# Designing a small protein binder against a Vibrio outer membrane beta-barrel

The target is an outer membrane beta-barrel protein from Vibrio agarivorans, and the sequence used may be only one domain of it. Proteins of this class sit in the outer membrane of Gram-negative bacteria.

Target sequence: MRKSLALALLLIPSLANASIRFEYGLSSFNGTDGASSITQQETEYSDGYSVGIGYELNRVVGFYLSKTGGNKFSFREGGSAHYLEHRNDVSTTFIGTDIGYTFGQEVTFKPYVALGYNRMKESLHITEVELDEVISASSVTAKESSFFYGVGARVAYKFVSIDVSLLQPAKSTSIWGSDDKTISKLAFGVRF

The binder is a 64-residue minibinder.

Starting binder sequence: SNLEIEVTITGPPEIAVSLDEDGNLTIKLPRGEEVEFKVEPGEKVEVKVTDEDGNSETKKYIVN

Predicted structure:
Amino acid sequence: MRKSLALALLLIPSLANASIRFEYGLSSFNGTDGASSITQQETEYSDGYSVGIGYELNRVVGFYLSKTGGNKFSFREGGSAHYLEHRNDVSTTFIGTDIGYTFGQEVTFKPYVALGYNRMKESLHITEVELDEVISASSVTAKESSFFYGVGARVAYKFVSIDVSLLQPAKSTSIWGSDDKTISKLAFGVRF
Amino acid sequence: SNLEIEVTITGPPEIAVSLDEDGNLTIKLPRGEEVEFKVEPGEKVEVKVTDEDGNSETKKYIVN
Repeated sequence: MRKSLALALLLIPSLANASIRFEYGLSSFNGTDGASSITQQETEYSDGYSVGIGYELNRVVGFYLSKTGGNKFSFREGGSAHYLEHRNDVSTTFIGTDIGYTFGQEVTFKPYVALGYNRMKESLHITEVELDEVISASSVTAKESSFFYGVGARVAYKFVSIDVSLLQPAKSTSIWGSDDKTISKLAFGVRF
Repeated sequence: SNLEIEVTITGPPEIAVSLDEDGNLTIKLPRGEEVEFKVEPGEKVEVKVTDEDGNSETKKYIVN
């Protein structure tokens, strides 16, 4: 009885803080593909974007749907007159919850853990060029869904917020045989 | 979870797909390029190959 009443009392003031937010920001894809035995060069993914919608049910539990993308790399294999150009790009869609505790009133700070599901899409485009002409092209697109987990924090004041997070898919696509891939986000939001 | 792979090719459609007992899926593309994926036991893999005319064929693989 008292434990159930205590839980109910904790939930009542939380409903007064429900809000929806829209987020836009930057993403980093923290993974390295192994160096090709041919190129001897490792490449890093470029920074990309993040967009999303969040719903803060109360000061503890929030939900969100977001997408990161625009994380790319490219390299060439061959000589100047005849080569293969490889272009790789990655995007990831997340649906999840952020569970933490919101400190403060006018300016709020919510450190949180994140859990949910993601779908990662990795695309490789290979273009064969001879004497400045494209003579063949192929693409491989791989998609995989998995559980994800992560940590982050959100600072909010009135209708604006700033969110940082580090998200780890449990599985990732790996066109080049690379290992774990982690996504970092810095997102600005407006909330209502 | 499922791994879905789509391969699109312009030119001669020579590809080979192999999956070994250790879960290493290899897709050999025209011109000798290889793409590798690690597949966990019980994971279903679907590979769809589309040529430049839009014709496609799908094969399914499972690691036991």

The site has two main parts. One is the target strand segment from Ser136 to Ser145, which the binder's first strand pairs with through backbone hydrogen bonds. The other is the target loop around Ser174 to Gly177, which meets the binder's fourth strand. Around these lie a greasy patch with a histidine (Leu84, His86, Ile126) and several charged residues, among them Glu77, Arg119, Glu128, Lys143, Glu144 and Lys171.

In each round a few replacements were made together on the best design so far, the parent. A variant predicted to be better became the new parent with all its replacements; otherwise the parent stood. Every structure here, and every gain, loss or tie, is a computed estimate, not a measurement.

Round 1. With Glu6 to His and Val35 to Trp, this binder was predicted to grip the target worse, and the parent stood. In the parent, Glu6 on the first strand shared a backbone hydrogen bond with target Thr141, while Val35 on the fourth strand packed against target Ile175. The model could not place the variant reliably, so its new contacts cannot be read. Trp is far bulkier than Val and may have been too large for its spot, but the two replacements were not separated.

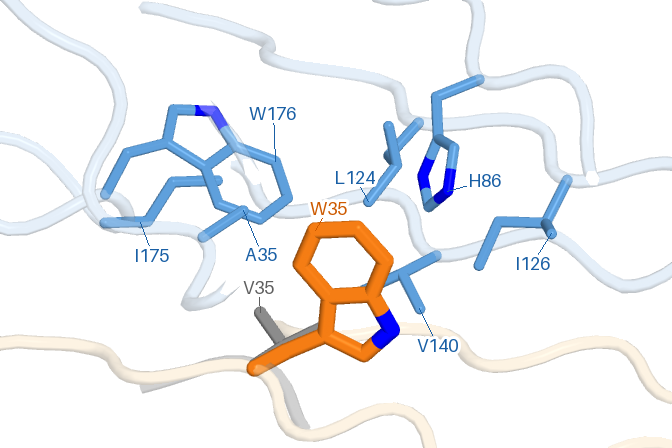
Close-up of Val35 to Trp, with the old side chain in gray, the new one in orange and target residues including His86, Ile126, Ile175 and Trp176 in blue. Only one of the repeated predictions is pictured each time, with dashes for its possible hydrogen bonds; the description keeps to bonds found in a majority of the models.

Round 2. As a variant of the parent, the combination of Thr8 to Leu, Val35 to Pro and Glu36 to Val was a weaker predicted binder, so it was dropped. Leu8, on the first strand, kept the backbone hydrogen bond with target Ser139, and Pro35 still packed on Ile175. Val36, on the fourth strand, even extended its backbone bonding from Ile175 to Trp176 and Gly177, and packed against Gly177. These contacts do not explain the loss.

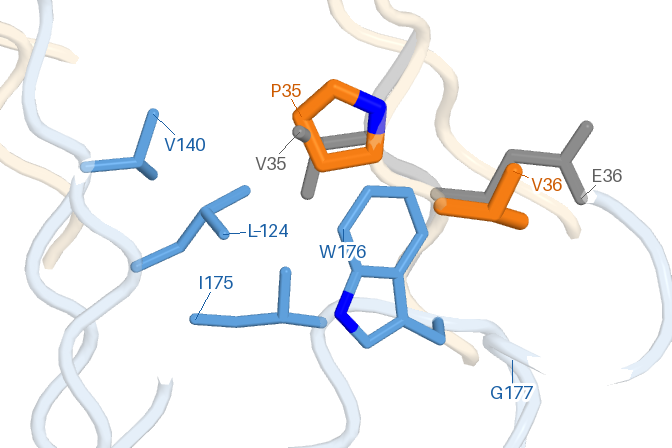
Close-up of Glu36 to Val and Val35 to Pro, with target residues including Val140, Ile175, Trp176 and Gly177.

Round 3. Ile5 to Tyr, Glu6 to Met and Glu36 to Leu: by prediction, probably a much worse binder. The parent was kept. Its Ile5, on the first strand, made only light contact with target Val140, Thr141 and Ala142, while Glu6 and Glu36 held backbone hydrogen bonds with Thr141 and Ile175. The variant had no trustworthy modelled position on the target, so nothing shows which of the three did the damage.

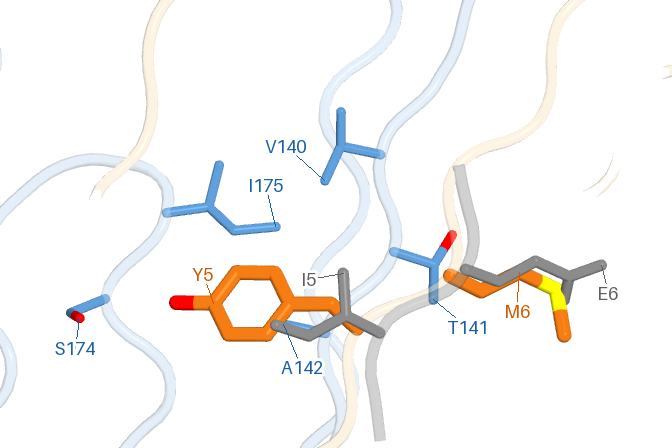
Close-up of Ile5 to Tyr and Glu6 to Met, with target residues Val140, Thr141, Ala142, Ser174 and Ile175.

Round 4. For the variant carrying Glu4 to Asp, Glu6 to Thr and Glu40 to Arg, predicted affinity decreased sharply relative to the parent, which stayed in place. Glu4, on the first strand, had formed a salt bridge with target Arg119 and a backbone hydrogen bond with Lys143. Glu40, in the loop after the fourth strand, had formed a salt bridge with target Lys171. Arg40 would bring a positive charge toward that lysine, a likely source of repulsion. The model settled on no clear placement, however, and the other two replacements may have contributed.

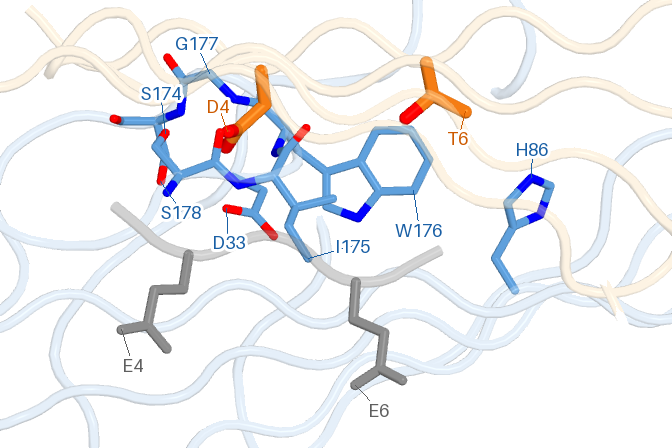
Close-up of Glu4 to Asp and Glu6 to Thr, the variant laid onto the earlier design's pose, with target residues including His86, Ile175, Trp176 and Gly177.

Round 5. Judged against the parent, the variant with Ile9 to Gln, Leu29 to Phe and Glu36 to Lys had a looser predicted hold on the target, and it was not carried forward. Gln9, on the first strand, brushed target Ala137 and Ser138 just as Ile9 had. Phe29, on the third strand, kept the packing on Val140 and added Ile126 and Ser138. Lys36 lost the backbone hydrogen bond with Ile175 and touched the loop from Ser174 to Gly177 only lightly. The extra packing by Phe29 brought no overall gain, and the contacts leave the cause open.

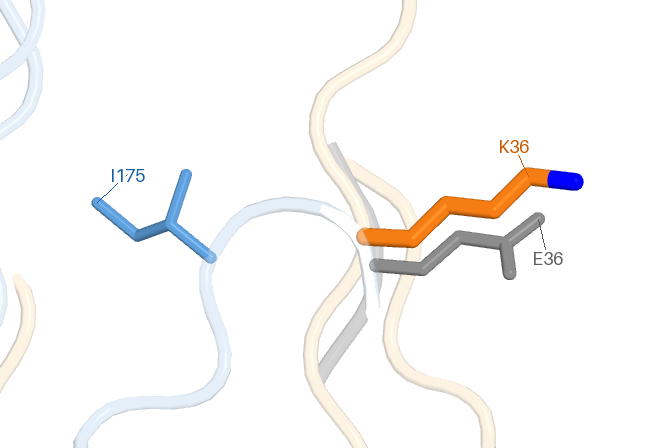
Close-up of Glu36 to Lys, with target residue Ile175.

Round 6. With Ile5 to Lys, Val7 to Ile and Glu40 to Asp, the binder was expected to grip the target worse, and the parent stood. Lys5 formed a salt bridge with target Glu144, and Asp40 kept the one with Lys171. But the binder shifted. Glu6 took over the contacts with Arg119 and Lys143 that Glu4 had made, Thr8 paired with Thr141, and Leu3 no longer packed on Glu144. Ile7 touched Val140 only loosely, where Val7 had packed. The new pair of opposite charges may have pulled the first strand out of its original pairing.

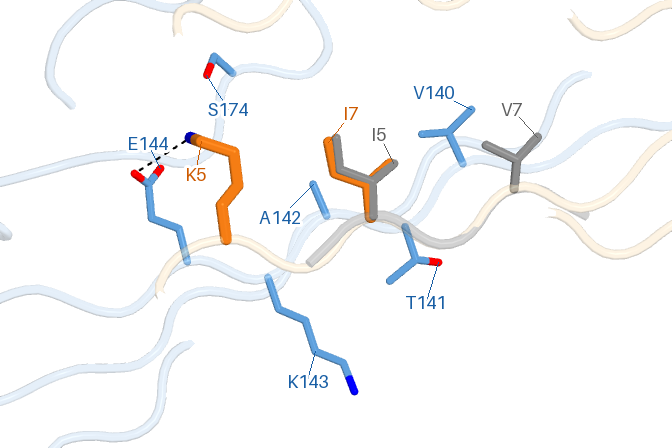
Close-up of Ile5 to Lys and Val7 to Ile, the old binder laid onto the new pose, with target residues including Val140, Thr141, Ala142 and Glu144.

Round 7. As a variant of the parent, the pair Leu3 to Asp and Glu6 to Trp was a much weaker predicted binder, so neither was kept. Leu3, at the start of the first strand, had packed against target Glu144. Asp3 would put a second negative charge there, which probably repels. The model gave no dependable position for the variant, and Trp6, far larger than Glu, may share the blame.

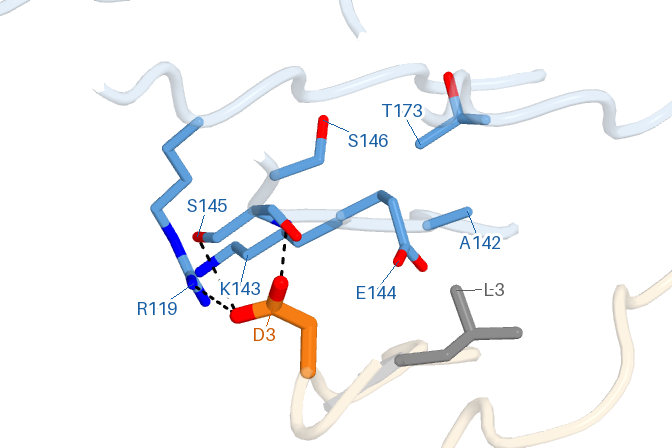
Close-up of Leu3 to Asp, with target residues including Arg119, Lys143, Glu144 and Ser145.

Round 8. Glu6 to Asp, Glu36 to Tyr and Glu43 to Gln: by prediction, probably a better binder. All three went into the new parent. Asp6 kept the backbone hydrogen bond with Thr141. Glu43, on the fifth strand, had sat near target Glu144, like charge beside like; Gln43 formed a hydrogen bond with it instead. Tyr36 lay lightly against Ile175 and Trp176, without the old backbone hydrogen bond. Leu3's packing on Glu144 and Phe37's on Ser174 were also lost. Removing the like charge at position 43 plausibly helped, though no variant isolated it.

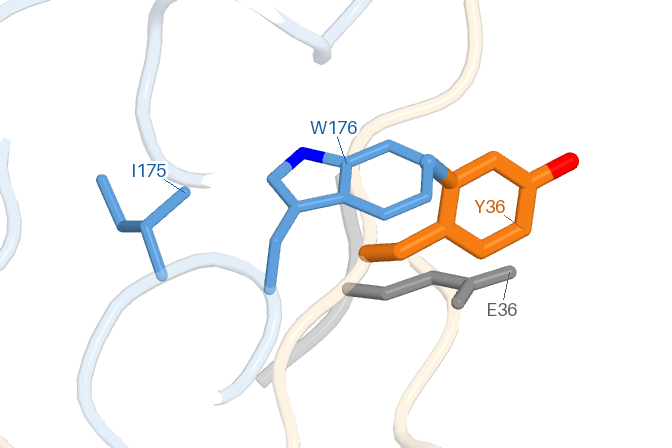
Close-up of Glu36 to Tyr, with target residues Ile175 and Trp176.

Round 9. For the variant carrying Gly11 to Gln, Pro13 to Gly and Arg31 to Val, predicted affinity increased relative to the parent, and all three were carried forward. Gln11, in the loop after the first strand, packed on target Ser136, where Gly11 had no steady contact. Position 13 had none before or after. Arg31, in the loop before the fourth strand, had formed a salt bridge with Glu128; Val31 gave that up but packed on Leu84 and Glu128. Thr10 now packed on Ala137, and Phe37 regained Ser174. A greasy side chain probably suits Leu84 better than a charged one.

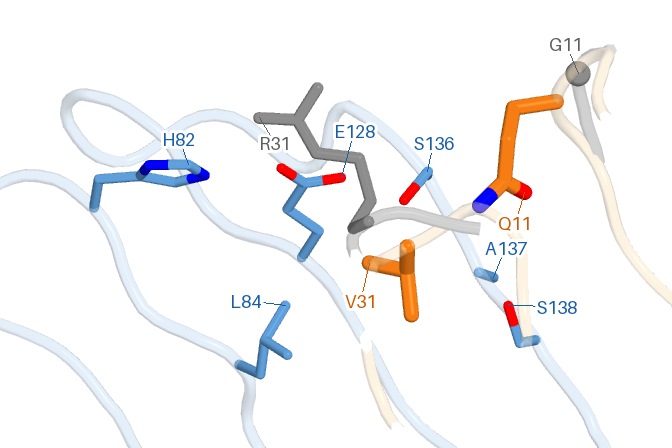
Close-up of Arg31 to Val and Gly11 to Gln, with target residues including Leu84, Glu128, Ser136 and Ala137.

Round 10. Judged against the parent, the variant with Val7 to Tyr and Phe37 to Thr had a far looser predicted hold on the target, and the parent stayed. Val7 had packed on target Val140, and Phe37, on the fourth strand, on Ala142, Ser174 and Ile175. The variant could not be placed with confidence. Thr is smaller and more polar than Phe, so it would probably cover less of that surface, but Tyr7 may also have hurt.

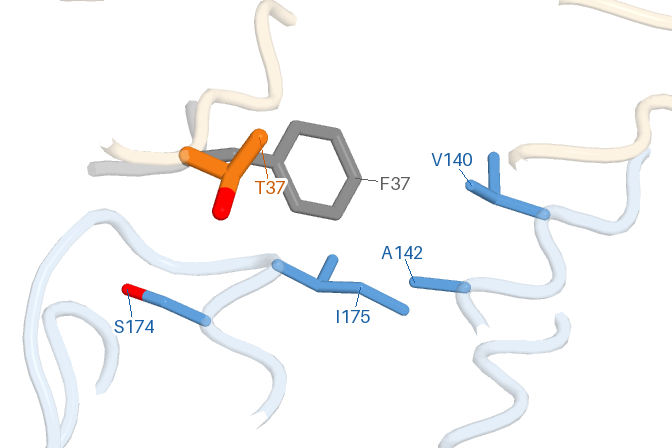
Close-up of Phe37 to Thr, with target residues Val140, Ala142, Ser174 and Ile175.

Round 11. With Val31 to Ala and Phe37 to Glu, this binder was predicted to grip the target much worse, and both were dropped. Ala31 still packed on Leu84 but lost Glu128. Glu37 hydrogen-bonded with Ser174 and with the backbone of Ser174 and Ile175, yet it lost Ala142 and came close to target Glu122, another negative charge. Nearby, Tyr36 lost its backbone bond with Gly177, and Glu40 lost its salt bridge with Lys171. A charge in place of Phe's greasy ring was probably costly, despite the new hydrogen bonds.

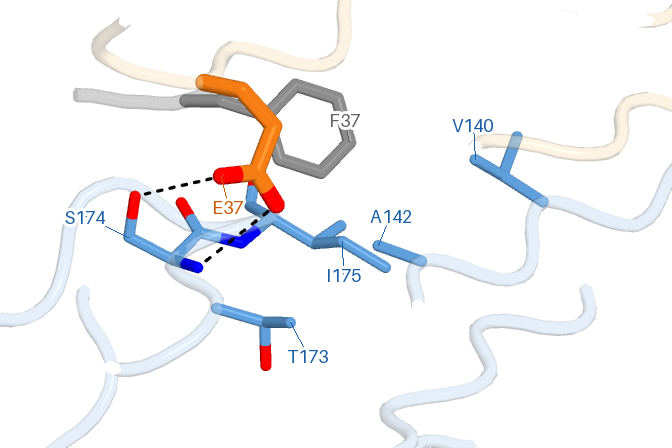
Close-up of Phe37 to Glu, with target residues Val140, Ala142, Thr173, Ser174 and Ile175.

Round 12. As a variant of the parent, the set Ile5 to Lys, Ile9 to Val and Tyr36 to Glu was a much weaker predicted binder, so the parent was unchanged. Lys5 again formed a salt bridge with Glu144, and again the first strand shifted, with Asp6 taking Glu4's place at Arg119 and Lys143. Val9 packed on Val140. Glu36 touched the target loop only lightly, whereas Tyr36 had packed on Trp176 and held backbone bonds with Ile175, Trp176 and Gly177. Losing the aromatic ring beside Trp176 probably mattered, alongside the shift.

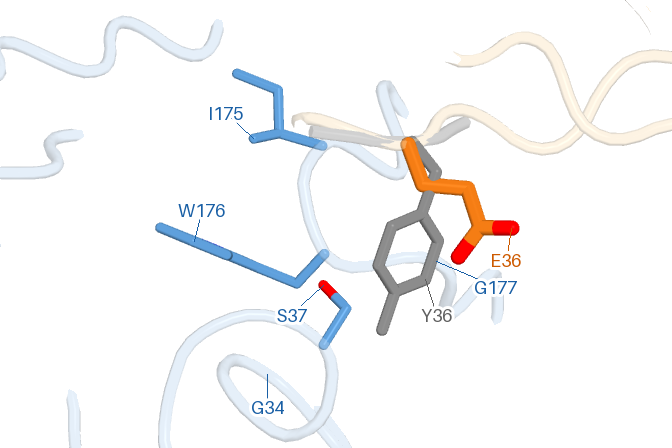
Close-up of Tyr36 to Glu, with target residues including Ile175, Trp176 and Gly177.

Round 13. Thr10 to Met and Tyr36 to Trp: by prediction, probably a neutral change. The parent was retained. Met10, at the end of the first strand, kept the backbone bond and packing at target Ala137 but lost the side-chain hydrogen bond that Thr10 made to its backbone. Trp36 kept all of Tyr36's contacts, then added packing on Ile38 and a hydrogen bond to the backbone of Trp176. One aromatic residue probably does much the same job as the other here, though a small gain at one position could hide a small loss at the other.

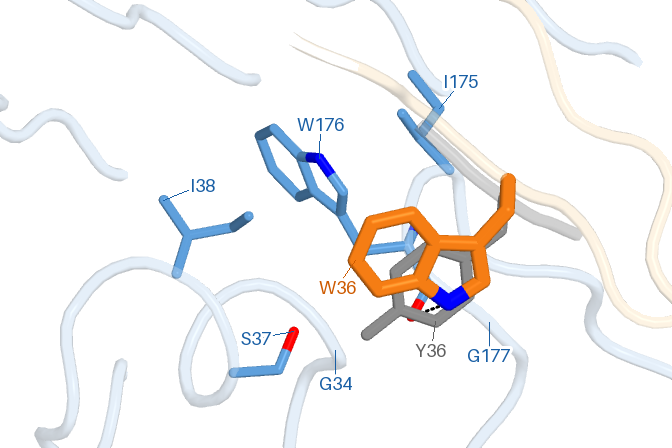
Close-up of Tyr36 to Trp, with target residues including Ile38, Ile175, Trp176 and Gly177.

Round 14. For the variant carrying Ile5 to Val, Asp6 to Pro and Glu33 to Lys, predicted affinity decreased sharply relative to the parent, which stood. Glu33, on the fourth strand, sat near target Glu77 but hydrogen-bonded to His86 and packed on Leu84, His86 and Ile126. Lys33 gained a salt bridge with Glu77 while losing the hydrogen bond and Leu84. Pro6 still paired with Thr141, and Val5 made light contact, as Ile5 had. Losing the bond to His86 may have cost more than the new salt bridge returned, but Pro6 cannot be ruled out.

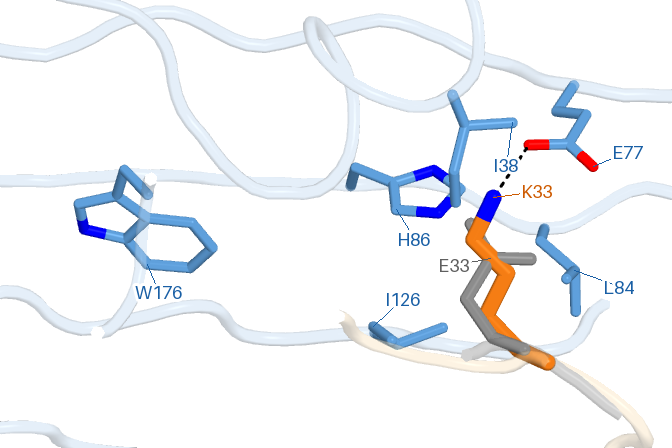
Close-up of Glu33 to Lys, with target residues including Glu77, Leu84, His86 and Ile126.

Round 15. Judged against the parent, the variant with Ile5 to Phe and Glu33 to Met had a far looser predicted hold on the target, and it was set aside. Phe5 packed on Ala142. Met33 removed the like charge near Glu77 and packed on Ile38, His86 and Ile126, but could not replace the hydrogen bond to His86. Tyr36 also lost backbone bonds with Ile175 and Gly177. The lost polar contact with His86 is again a likely factor, with Phe5 a possible second one.

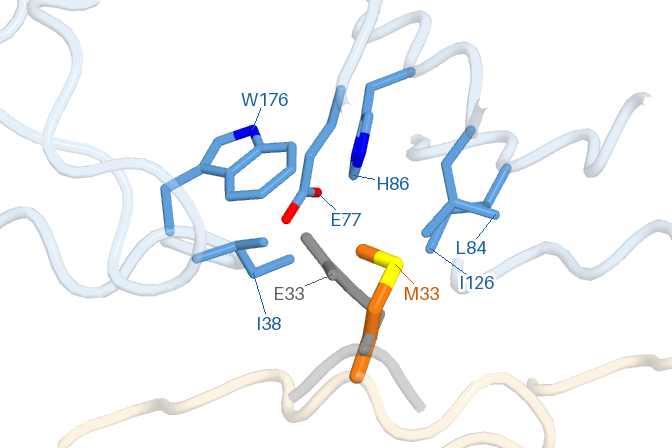
Close-up of Glu33 to Met, with target residues including Ile38, Glu77, His86 and Ile126.

Round 16. With Glu4 to Asp and Ile15 to Val, this binder was predicted to grip the target better, and both replacements were kept. Asp4 held the salt bridge with Arg119 and the backbone bond with Lys143, as Glu4 had. Position 15, in a loop, had no steady target contact either way. Elsewhere, Asn2 gained a backbone bond with Ser145, and Thr8 gained a further hydrogen bond with Ser139. These may account for the gain, but which replacement brought them is unknown.

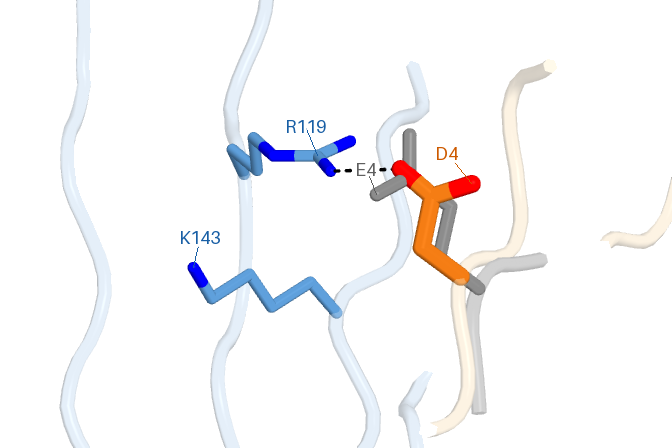
Close-up of Glu4 to Asp, with target residues Arg119 and Lys143.

This last variant was the best of the run, and it was predicted to bind far better than the starting design. It carries Asp4, Asp6, Gln11, Gly13, Val15, Val31, Tyr36 and Gln43.

Final binder sequence: SNLDIDVTITQPGEVAVSLDEDGNLTIKLPVGEEVYFKVEPGQKVEVKVTDEDGNSETKKYIVN

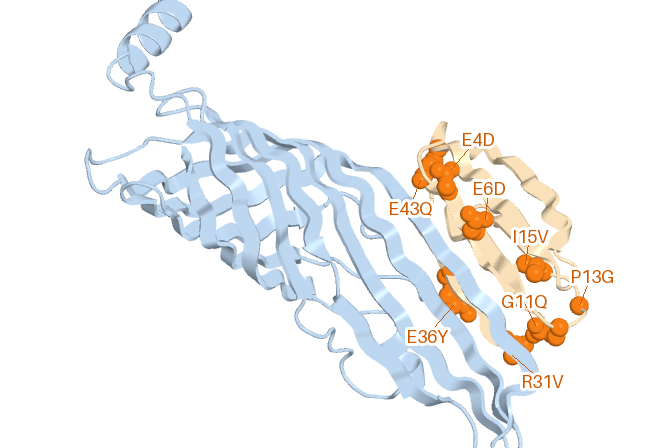
The whole final complex, with the target in pale blue, the binder in pale orange and the side chains that differ from the start as orange spheres.

What this target wants, as far as the predictions go, is first a binder strand that pairs cleanly with Ser136 to Ser145. Along it, they favor an acid at position 4 for Arg119, Asp at 6, and modest greasy residues at 5 and 7. Every replacement of Ile5 came in a losing set, and Lys5 twice accompanied a shifted strand. Leu3 and Gln43 suit the surroundings of Glu144, where added negative charge is best avoided.

On the fourth strand, the predictions favor Phe at 37 against Ala142 and Ile175, an aromatic residue at 36 beside Trp176, and Val at 35. Glu33 looks worth keeping for His86, despite its closeness to Glu77. Val31 suits Leu84, and an acid at 40 suits Lys171, where a positive charge should be avoided.

Most of these lessons come from replacements made together, so they are leanings rather than rules. More contacts did not reliably mean a better prediction, and a new salt bridge or hydrogen bond was no bargain when it came with a shifted strand or lost packing.